The target is the RNA polymerase subunit sigma-70 from Pseudomonadota, and the chain used here may be only one domain of it. Sigma factors guide bacterial RNA polymerase to promoters.

Target sequence: MTLRKAKTELTDDAHIRLQAAIPALRRYARVLTRDPSQADDLVQDCLERALTRLHQVRGQSDLRAWLFTIAHRLNVNHWRRFRRVVSWGETTPPEPLQEAGQIPHLEWQEVVHAFGRLSDDHRQIMMLVGVEGLQYGVVAEILDLPIGTVMSRLSRARAALHSLVEHEERPTLRRVK

The site is mostly helical. W108, V111, V112, F115, M126, V131 and L161 offer greasy and aromatic surface, R26, R27, R30 and R158 bring positive charge, and E107 brings negative charge. The binder is a 77-residue minibinder.

Starting binder: MSDEDKEKLKKAMKELADKILAALKSGGSVSKEEVKELRKEAKELAKKVKEVAPHDEEFWEFIEFALIFIYGYFDPD

Computed backbone of the complex, before any changes:
């Protein structure tokens, strides 16, 4: 019996926890990359890295923060390699808006569009805090930022989203001009 | 998954979206109790999507945006 096989058997419980965290990792990767194909690649790279390090998280109940840390660092390296492509992906043309008589479903799409216009940093912080419900200290560790920076970035992300939502509800008066 | 189950999910999604939009139109003056109710509804909907249509990206995309707005926009901490 090899040493690697024995270590794998000792980490079977962590393997189960890793699998349980994959949906959250996929959601986070989609926020980081804005592209479903690149998100899938990032998830795969992250899982490959995680499997070789699974023994380091023995006894931990929440592998999401650990996986998000790995994904964040991998994405930074991918960003350095694909800087021009990332900048291209942040330019989103406004969708044509329908005037009076809009159904609620169409208004929801305008709210979704506003979120898509947030900066990568703002979307990332709102995802970690809002969707994943992580404490500010955990988010600070994932992003390698001071906790005060996490709090100020979240405050700015909320302000940015509020502004974009208000412009989406009254965009015709502003954009025509 | 059955067509009936999908229609129930779509109806629940529309109802939640309408509540979020109404809260946005009120200028964000929603009570903490209303925000807690929205959060509960979003979590319950996410549980149903996981049970009925776990691989449907449209439903999951909606849930993610709903949670972001309920926790990010309406939570003045």
């Amino acid at each position: 019996m090899t040493l690697r096989k024995a270590k794998t058997e000792l980490t079977d419980d962590a393997h189960i926890r890793l699998q349980a965290a994959i949906p959250a990792l996929r959601r986070y990767a989609r926020v980081l990359t804005r592209d479903p194909s690149q998100a899938d690649d990032l998830v795969q790279d992250c899982l490959e890295r995680a499997l070789t390090r699974l023994h380091q998280v023995r006894g931990q109940s929440d592998l999401r923060a650990w996986l998000f840390t790995i994904a964040h660092r991998l994405n930074v390296n991918h960003w350095r390699r694909f800087r021009r492509v990332v900048s291209w992906g942040e330019t989103t043309p406004p969708e044509p808006l329908q005037e009076a008589g809009q159904i609620p479903h169409l208004e929801w799409q305008e709210v979704v569009h506003a979120f898509g216009r947030l900066s990568d940093d703002h979307r990332q912080i709102m995802m970690l805090v809002g969707v994943e419900g992580l404490q500010y200290g955990v988010v600070a560790e994932i992003l390698d930022l001071p906790i005060g920076t996490v709090m100020s970035r979240l405050s700015r992300a909320r302000a940015a989203l509020h502004s974009l939502v208000e412009h989406e509800e009254r965009p015709t008066l502003r954009r025509v001009k | 998954m059955s067509d009936e189950d999908k229609e129930k999910l779509k109806k629940a999604m529309k109802e939640l979206a309408d509540k979020i939009l109404a809260a946005l139109k009120s200028g964000g003056s929603v009570s903490k109790e209303e925000v807690k109710e929205l959060r509960k509804e979003a979590k319950e909907l996410a549980k149903k999507v996981k049970e009925v249509a776990p691989h449907d990206e449209e439903f999951w995309e909606f849930i993610e945006f709903a949670l972001i707005f309920i926790y990010g926009y309406f939570d003045p901490d």

In the starting model, helix 1 of the binder lays A17, I20 and L21 against the target's W108. Helix 3 supplies most of the rest: F62, F65, I68 and F69 cover the greasy surface, while Y71, G72 and Y73 lie near G130, R158 and H162. All structures here are computed, and so is every change in binding; none has been measured.

The first trial pairs two mutations, D18K in helix 1 and I68V in helix 3. D18 has no steady contact with the target, whereas I68 sits against F115, M126 and V131. The predicted outcome of the pair is a destabilized complex, so the working design stays as it is. The model gives no reliable placement for either new side chain, so the contacts cannot explain the loss or divide it between the two.

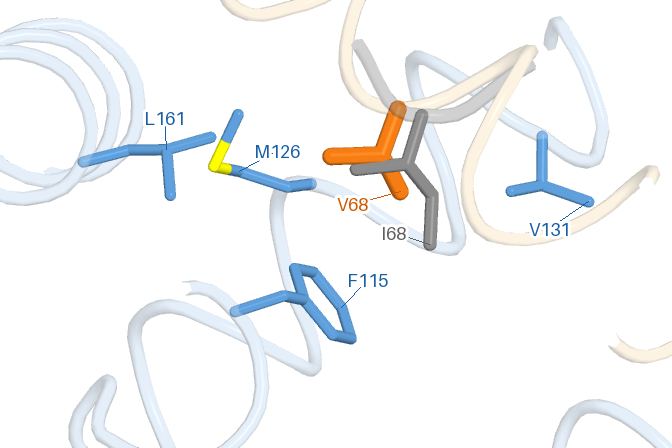
Close-up of I68V, with the old side chain in gray, the new one in orange and the target's F115, M126, V131 and L161 in blue. Only one of the repeated predictions is pictured each time, with dashes for its possible hydrogen bonds; some don't hold up in repeat predictions, and the text doesn't count them.

The next trial is L24I, in helix 1, where L24 touches the target's V111. If L24I goes ahead, the working design is expected to be outperformed as a binder, and the mutation is carried forward. I24 still rests on V111. Both side chains are greasy and equal in size, so the gain probably comes from a difference in shape, though the contacts don't show how.

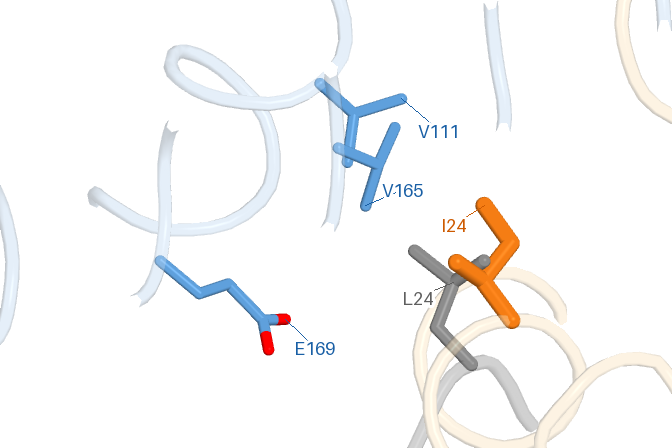
Close-up of L24I beside the target's V111, V165 and E169.

Y73W follows, near the end of helix 3. Y73 leans on L161 and H162 and also hydrogen-bonds to H162. Following Y73W, the modelled complex shows impaired binding, and the mutation is dropped. W73 reaches V165 as well, and its backbone hydrogen-bonds to H162, but the binder shifts in the site, and F65 and F69 lose their contact with W108. The larger ring system may be too bulky here.

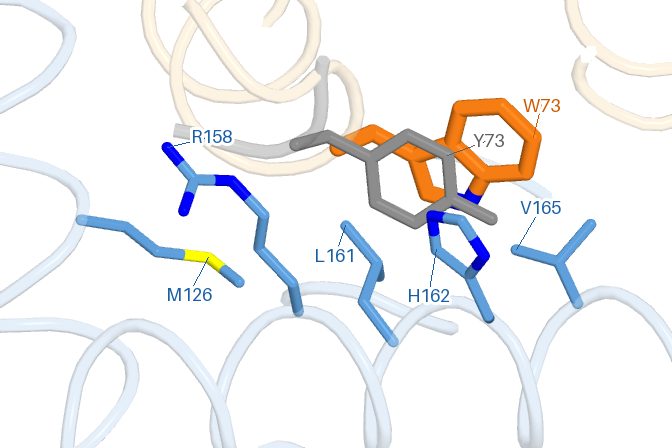
Close-up of Y73W with the target's M126, R158, L161, H162 and V165.

Trial four is E64T, in helix 3, where E64 lies against the target's R27. E64T is a better binder, by prediction, and joins the working design. T64 makes only faint contact with R27 and M127. Giving up a negative charge beside an arginine would not normally help, so the local contacts leave the gain unexplained. Elsewhere, M13 now meets I103 and L21 meets H105, while I24 loses V111.

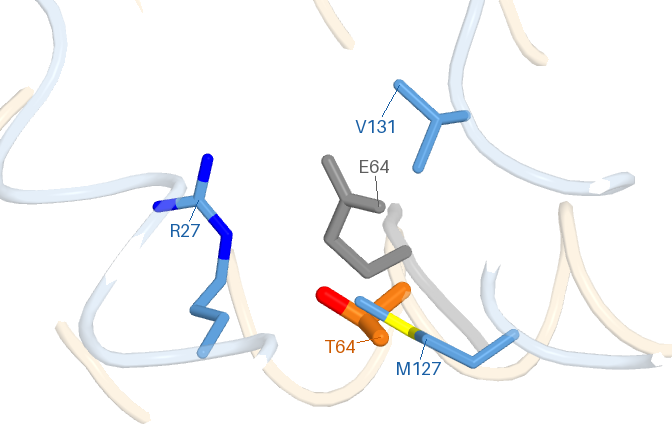
Close-up of E64T with the target's R27, M127 and V131.

Now F62I and I68V are made together in helix 3. F62 covers I103 and W108; I68 covers F115, M126 and M127. In this variant, the binder's predicted hold on the target is weaker, and the working design stands. I62 only grazes W108, and V68 keeps F115 alone. Both replacements are smaller, so lost greasy contact is a likely cause, though the pair cannot be separated.

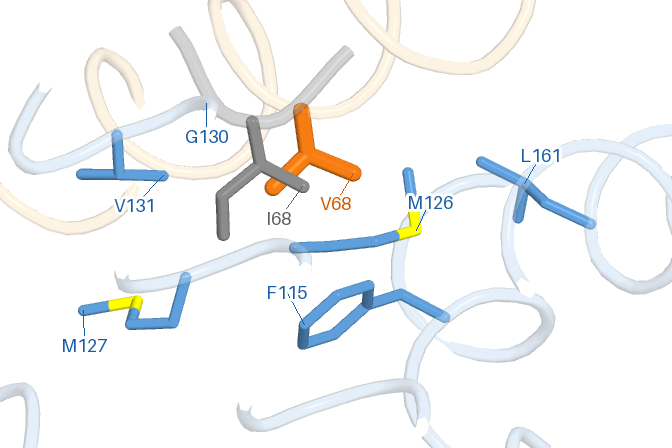
Close-up of I68V with the target's F115, M126, M127, G130, V131 and L161.

A66I and Y73F come next, both in helix 3. A66 has slight contact with W108; Y73 touches M126, L161 and H162 and hydrogen-bonds to H162. The pair is predicted to destabilize the complex severely, and it is rejected. I66 now presses on W108, while F73 trades M126 for V165 and bonds to H162 through its backbone. Helix 1 also loses M13's contact with I103 and L21's with H105. The bulkier I66 may be crowding the interface, but F73 could share the blame.

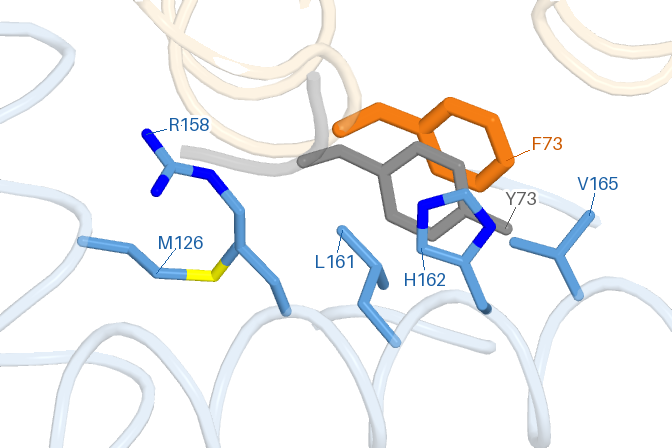
Close-up of Y73F with the target's M126, R158, L161, H162 and V165.

T64W and F69W put two tryptophans into helix 3. T64 has only light contact with R27 and M127, but F69 is well buried among W108, V111, V112, F115 and L161. If the pair goes ahead, the working design is predicted to remain the better binder by a wide margin, and so it is kept. Neither tryptophan is placed reliably. Their size may be the problem, but no contacts are available to test that.

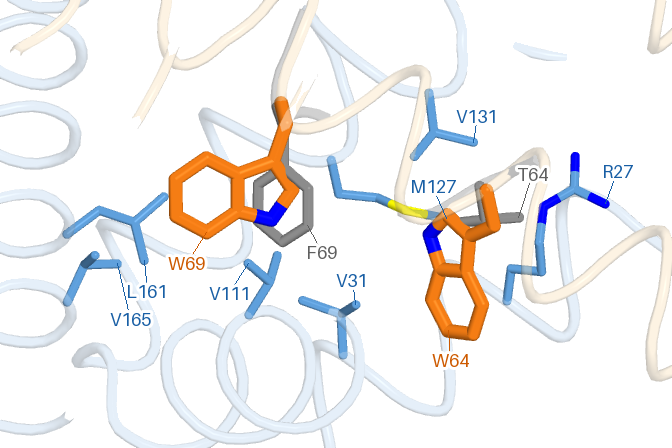
Close-up of F69W and T64W with the target's R27, V31, V111, M127, V131, L161 and V165.

A17K changes a small helix 1 residue that rests on the target's W108. Following A17K, the complex shows badly impaired binding in the prediction, and A17 is retained. K17 still touches W108, but M13 loses I103, and D18 and L21 lose H105. A long, charged side chain probably suits this close, aromatic contact poorly.

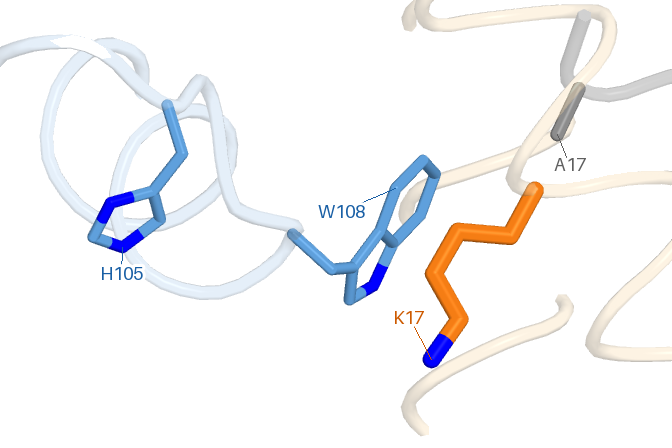
Close-up of A17K with the target's H105 and W108.

Trial nine joins F65I to G72F in helix 3. F65 covers W108, V112 and F115; G72 offers only a backbone hydrogen bond to R158. The double variant is predicted to be a better binder, and both mutations are carried forward. I65 keeps all three of its predecessor's contacts. F72 keeps the backbone bond and adds contact with M126, V129, G130, L154 and R158. That new greasy surface may well account for the gain, although the two mutations were not tested apart and the binder also shifts.

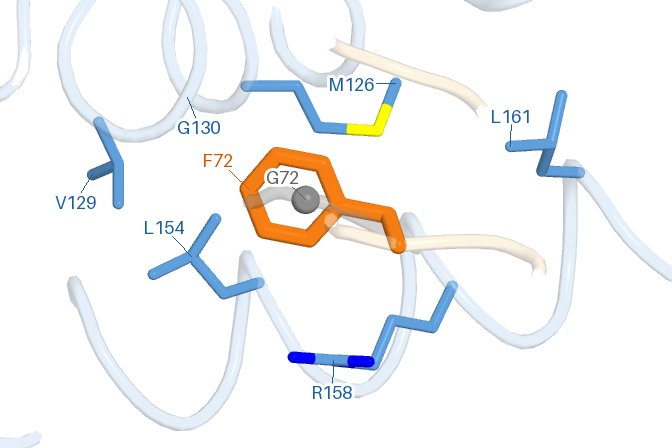
Close-up of G72F with the target's M126, V129, G130, L154, R158 and L161.

D77N alters the last residue of the binder, which has no steady contact with the target. The binder's predicted hold is essentially unchanged, and the working design stays as it is. N77 touches nothing either, which fits the result. K25 gains a salt bridge with E107, while L21, I24 and K25 lose L106.

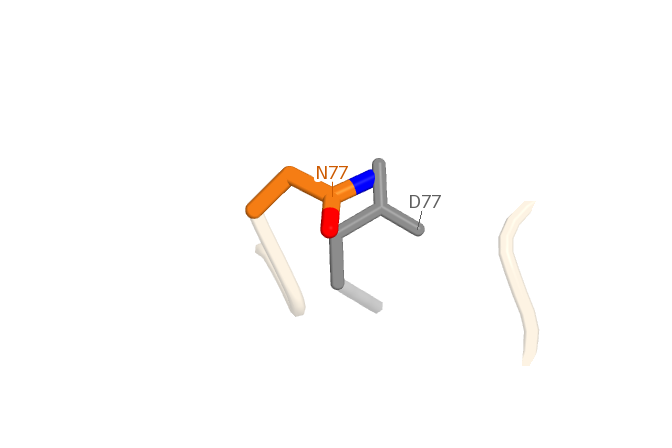
Close-up of D77N, with the old binder laid onto the new pose and no target residue close enough to be drawn.

G27Y is made in the loop after helix 1, where G27 touches nothing on the target. The predicted outcome leaves the complex about as stable as before, so G27 stays. Y27 does reach H162, but one added contact at the edge seems to be worth little.

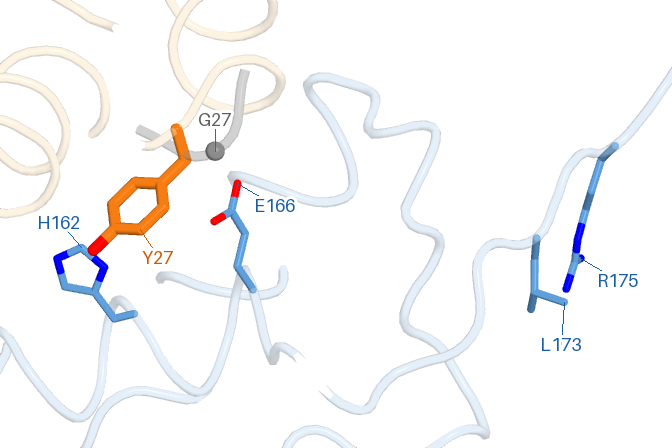
Close-up of G27Y with the target's H162, E166, L173 and R175.

E57Q removes a charge near the start of helix 3, where E57 forms a salt bridge with the target's R30. If E57Q goes ahead, the working design is expected to be roughly matched as a binder; the mutation is not adopted. Q57 only brushes R26 and R30. K25 pairs with E107 in this model, which may offset the lost salt bridge.

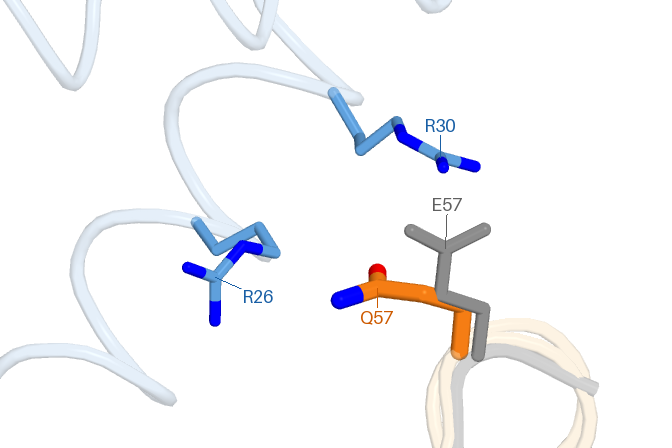
Close-up of E57Q with the target's R26 and R30.

F62W and Y73F are tried together in helix 3. F62 lies on W108; Y73 touches L161, H162 and V165, with a backbone hydrogen bond to H162. Following the pair, the complex shows impaired predicted binding, and neither mutation is kept. W62 adds I103, A66 gains W108, and F73 repeats every contact of Y73. The contacts therefore don't explain the loss.

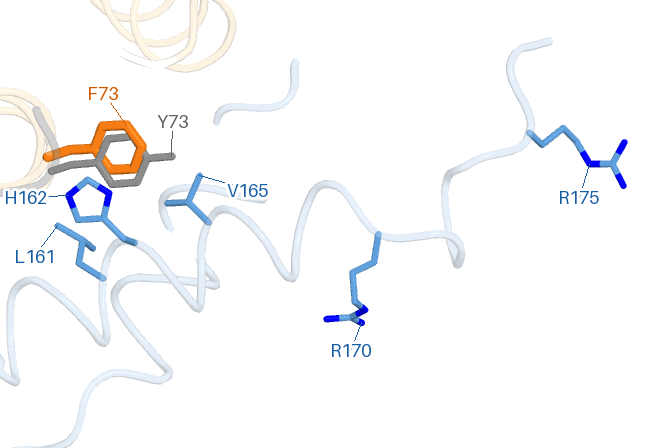
Close-up of Y73F with the target's L161, H162, V165, R170 and R175.

I65V and F72R revisit two helix 3 positions. I65 covers W108, V112 and F115; F72 touches M126, V129, G130, L154 and R158 and has its backbone bond to R158. The double variant is predicted to be a much worse binder, and the working design stands. V65 keeps its neighbors, but R72 retains only M126, G130 and the backbone bond. A positive charge near R158 is a likely cost, alongside the lost greasy contact.

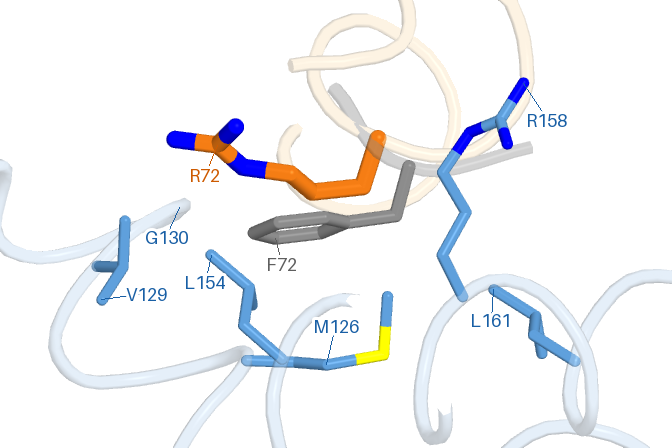
Close-up of F72R with the target's M126, V129, G130, L154, R158 and L161.

E57I and I68W also come as a pair. E57 holds its salt bridge with R30, and I68 touches F115, M126 and V131. In this variant the binder's predicted hold is far weaker, and both mutations are discarded. I57 still touches R30 but cannot pair with its charge, and W68 loses V131. Either change could contribute.

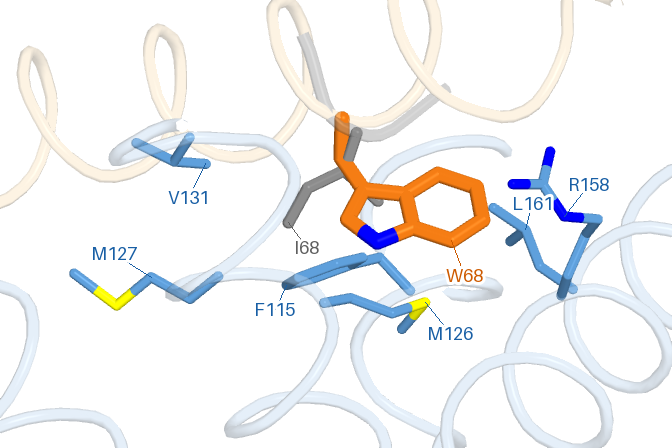
Close-up of I68W with the target's F115, M126, M127, V131, R158 and L161.

L21V in helix 1 is combined with Y71N in helix 3. L21 touches L106, E107 and W108; Y71 lies against G130. The predicted outcome is a more stable complex, and both mutations enter the working design. V21 keeps E107 and W108, while the side chain of N71 hydrogen-bonds to the backbone of G130. K25 also forms a salt bridge with E107. The new polar contacts may help, but neither mutation can be credited alone.

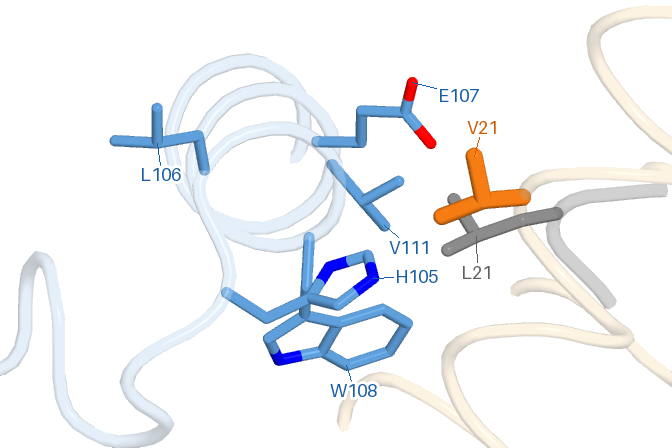
Close-up of L21V with the target's H105, L106, E107, W108 and V111.

That variant is the best of the series, and it is predicted to bind far better than the starting design. It carries L21V, L24I, E64T, F65I, Y71N and G72F.

Final binder: MSDEDKEKLKKAMKELADKIVAAIKSGGSVSKEEVKELRKEAKELAKKVKEVAPHDEEFWEFITIALIFINFYFDPD

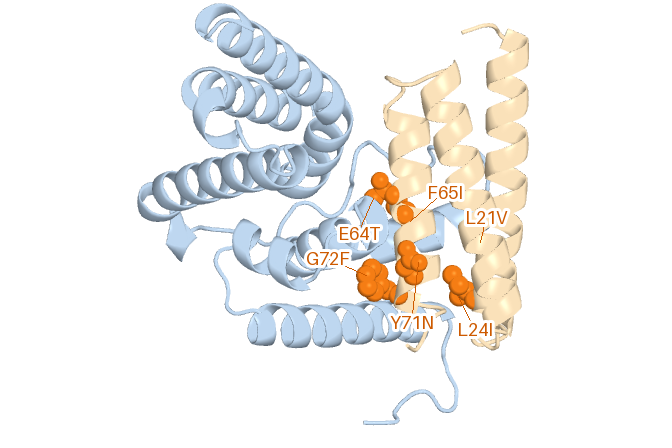
The whole final complex, with the target in pale blue, the binder in pale orange and the side chains that differ from the start as orange spheres.

For this target, the predictions favor a greasy helix 3 fitted closely to the site. Position 68 does best with isoleucine: valine and tryptophan both came with losses, though always beside another mutation. Phenylalanine is the favored choice at 62 and 69, and isoleucine at 65, again judged only from paired changes. Position 72 favors a large greasy side chain over arginine, with the same caution. Position 73 favors tyrosine; tryptophan loses on its own, and phenylalanine loses in both of its pairs.

Helix 1 needs a small, uncharged residue at 17, against W108, and isoleucine suits 24. Threonine is favored over glutamate at 64, for reasons the contacts leave open. Polar groups seem most useful at the rim: N71 toward G130, K25 toward E107 and E57 toward R30, though glutamine at 57 costs little. What to avoid is a positive charge beside W108 or R158, and extra bulk where helix 3 is already closely fitted.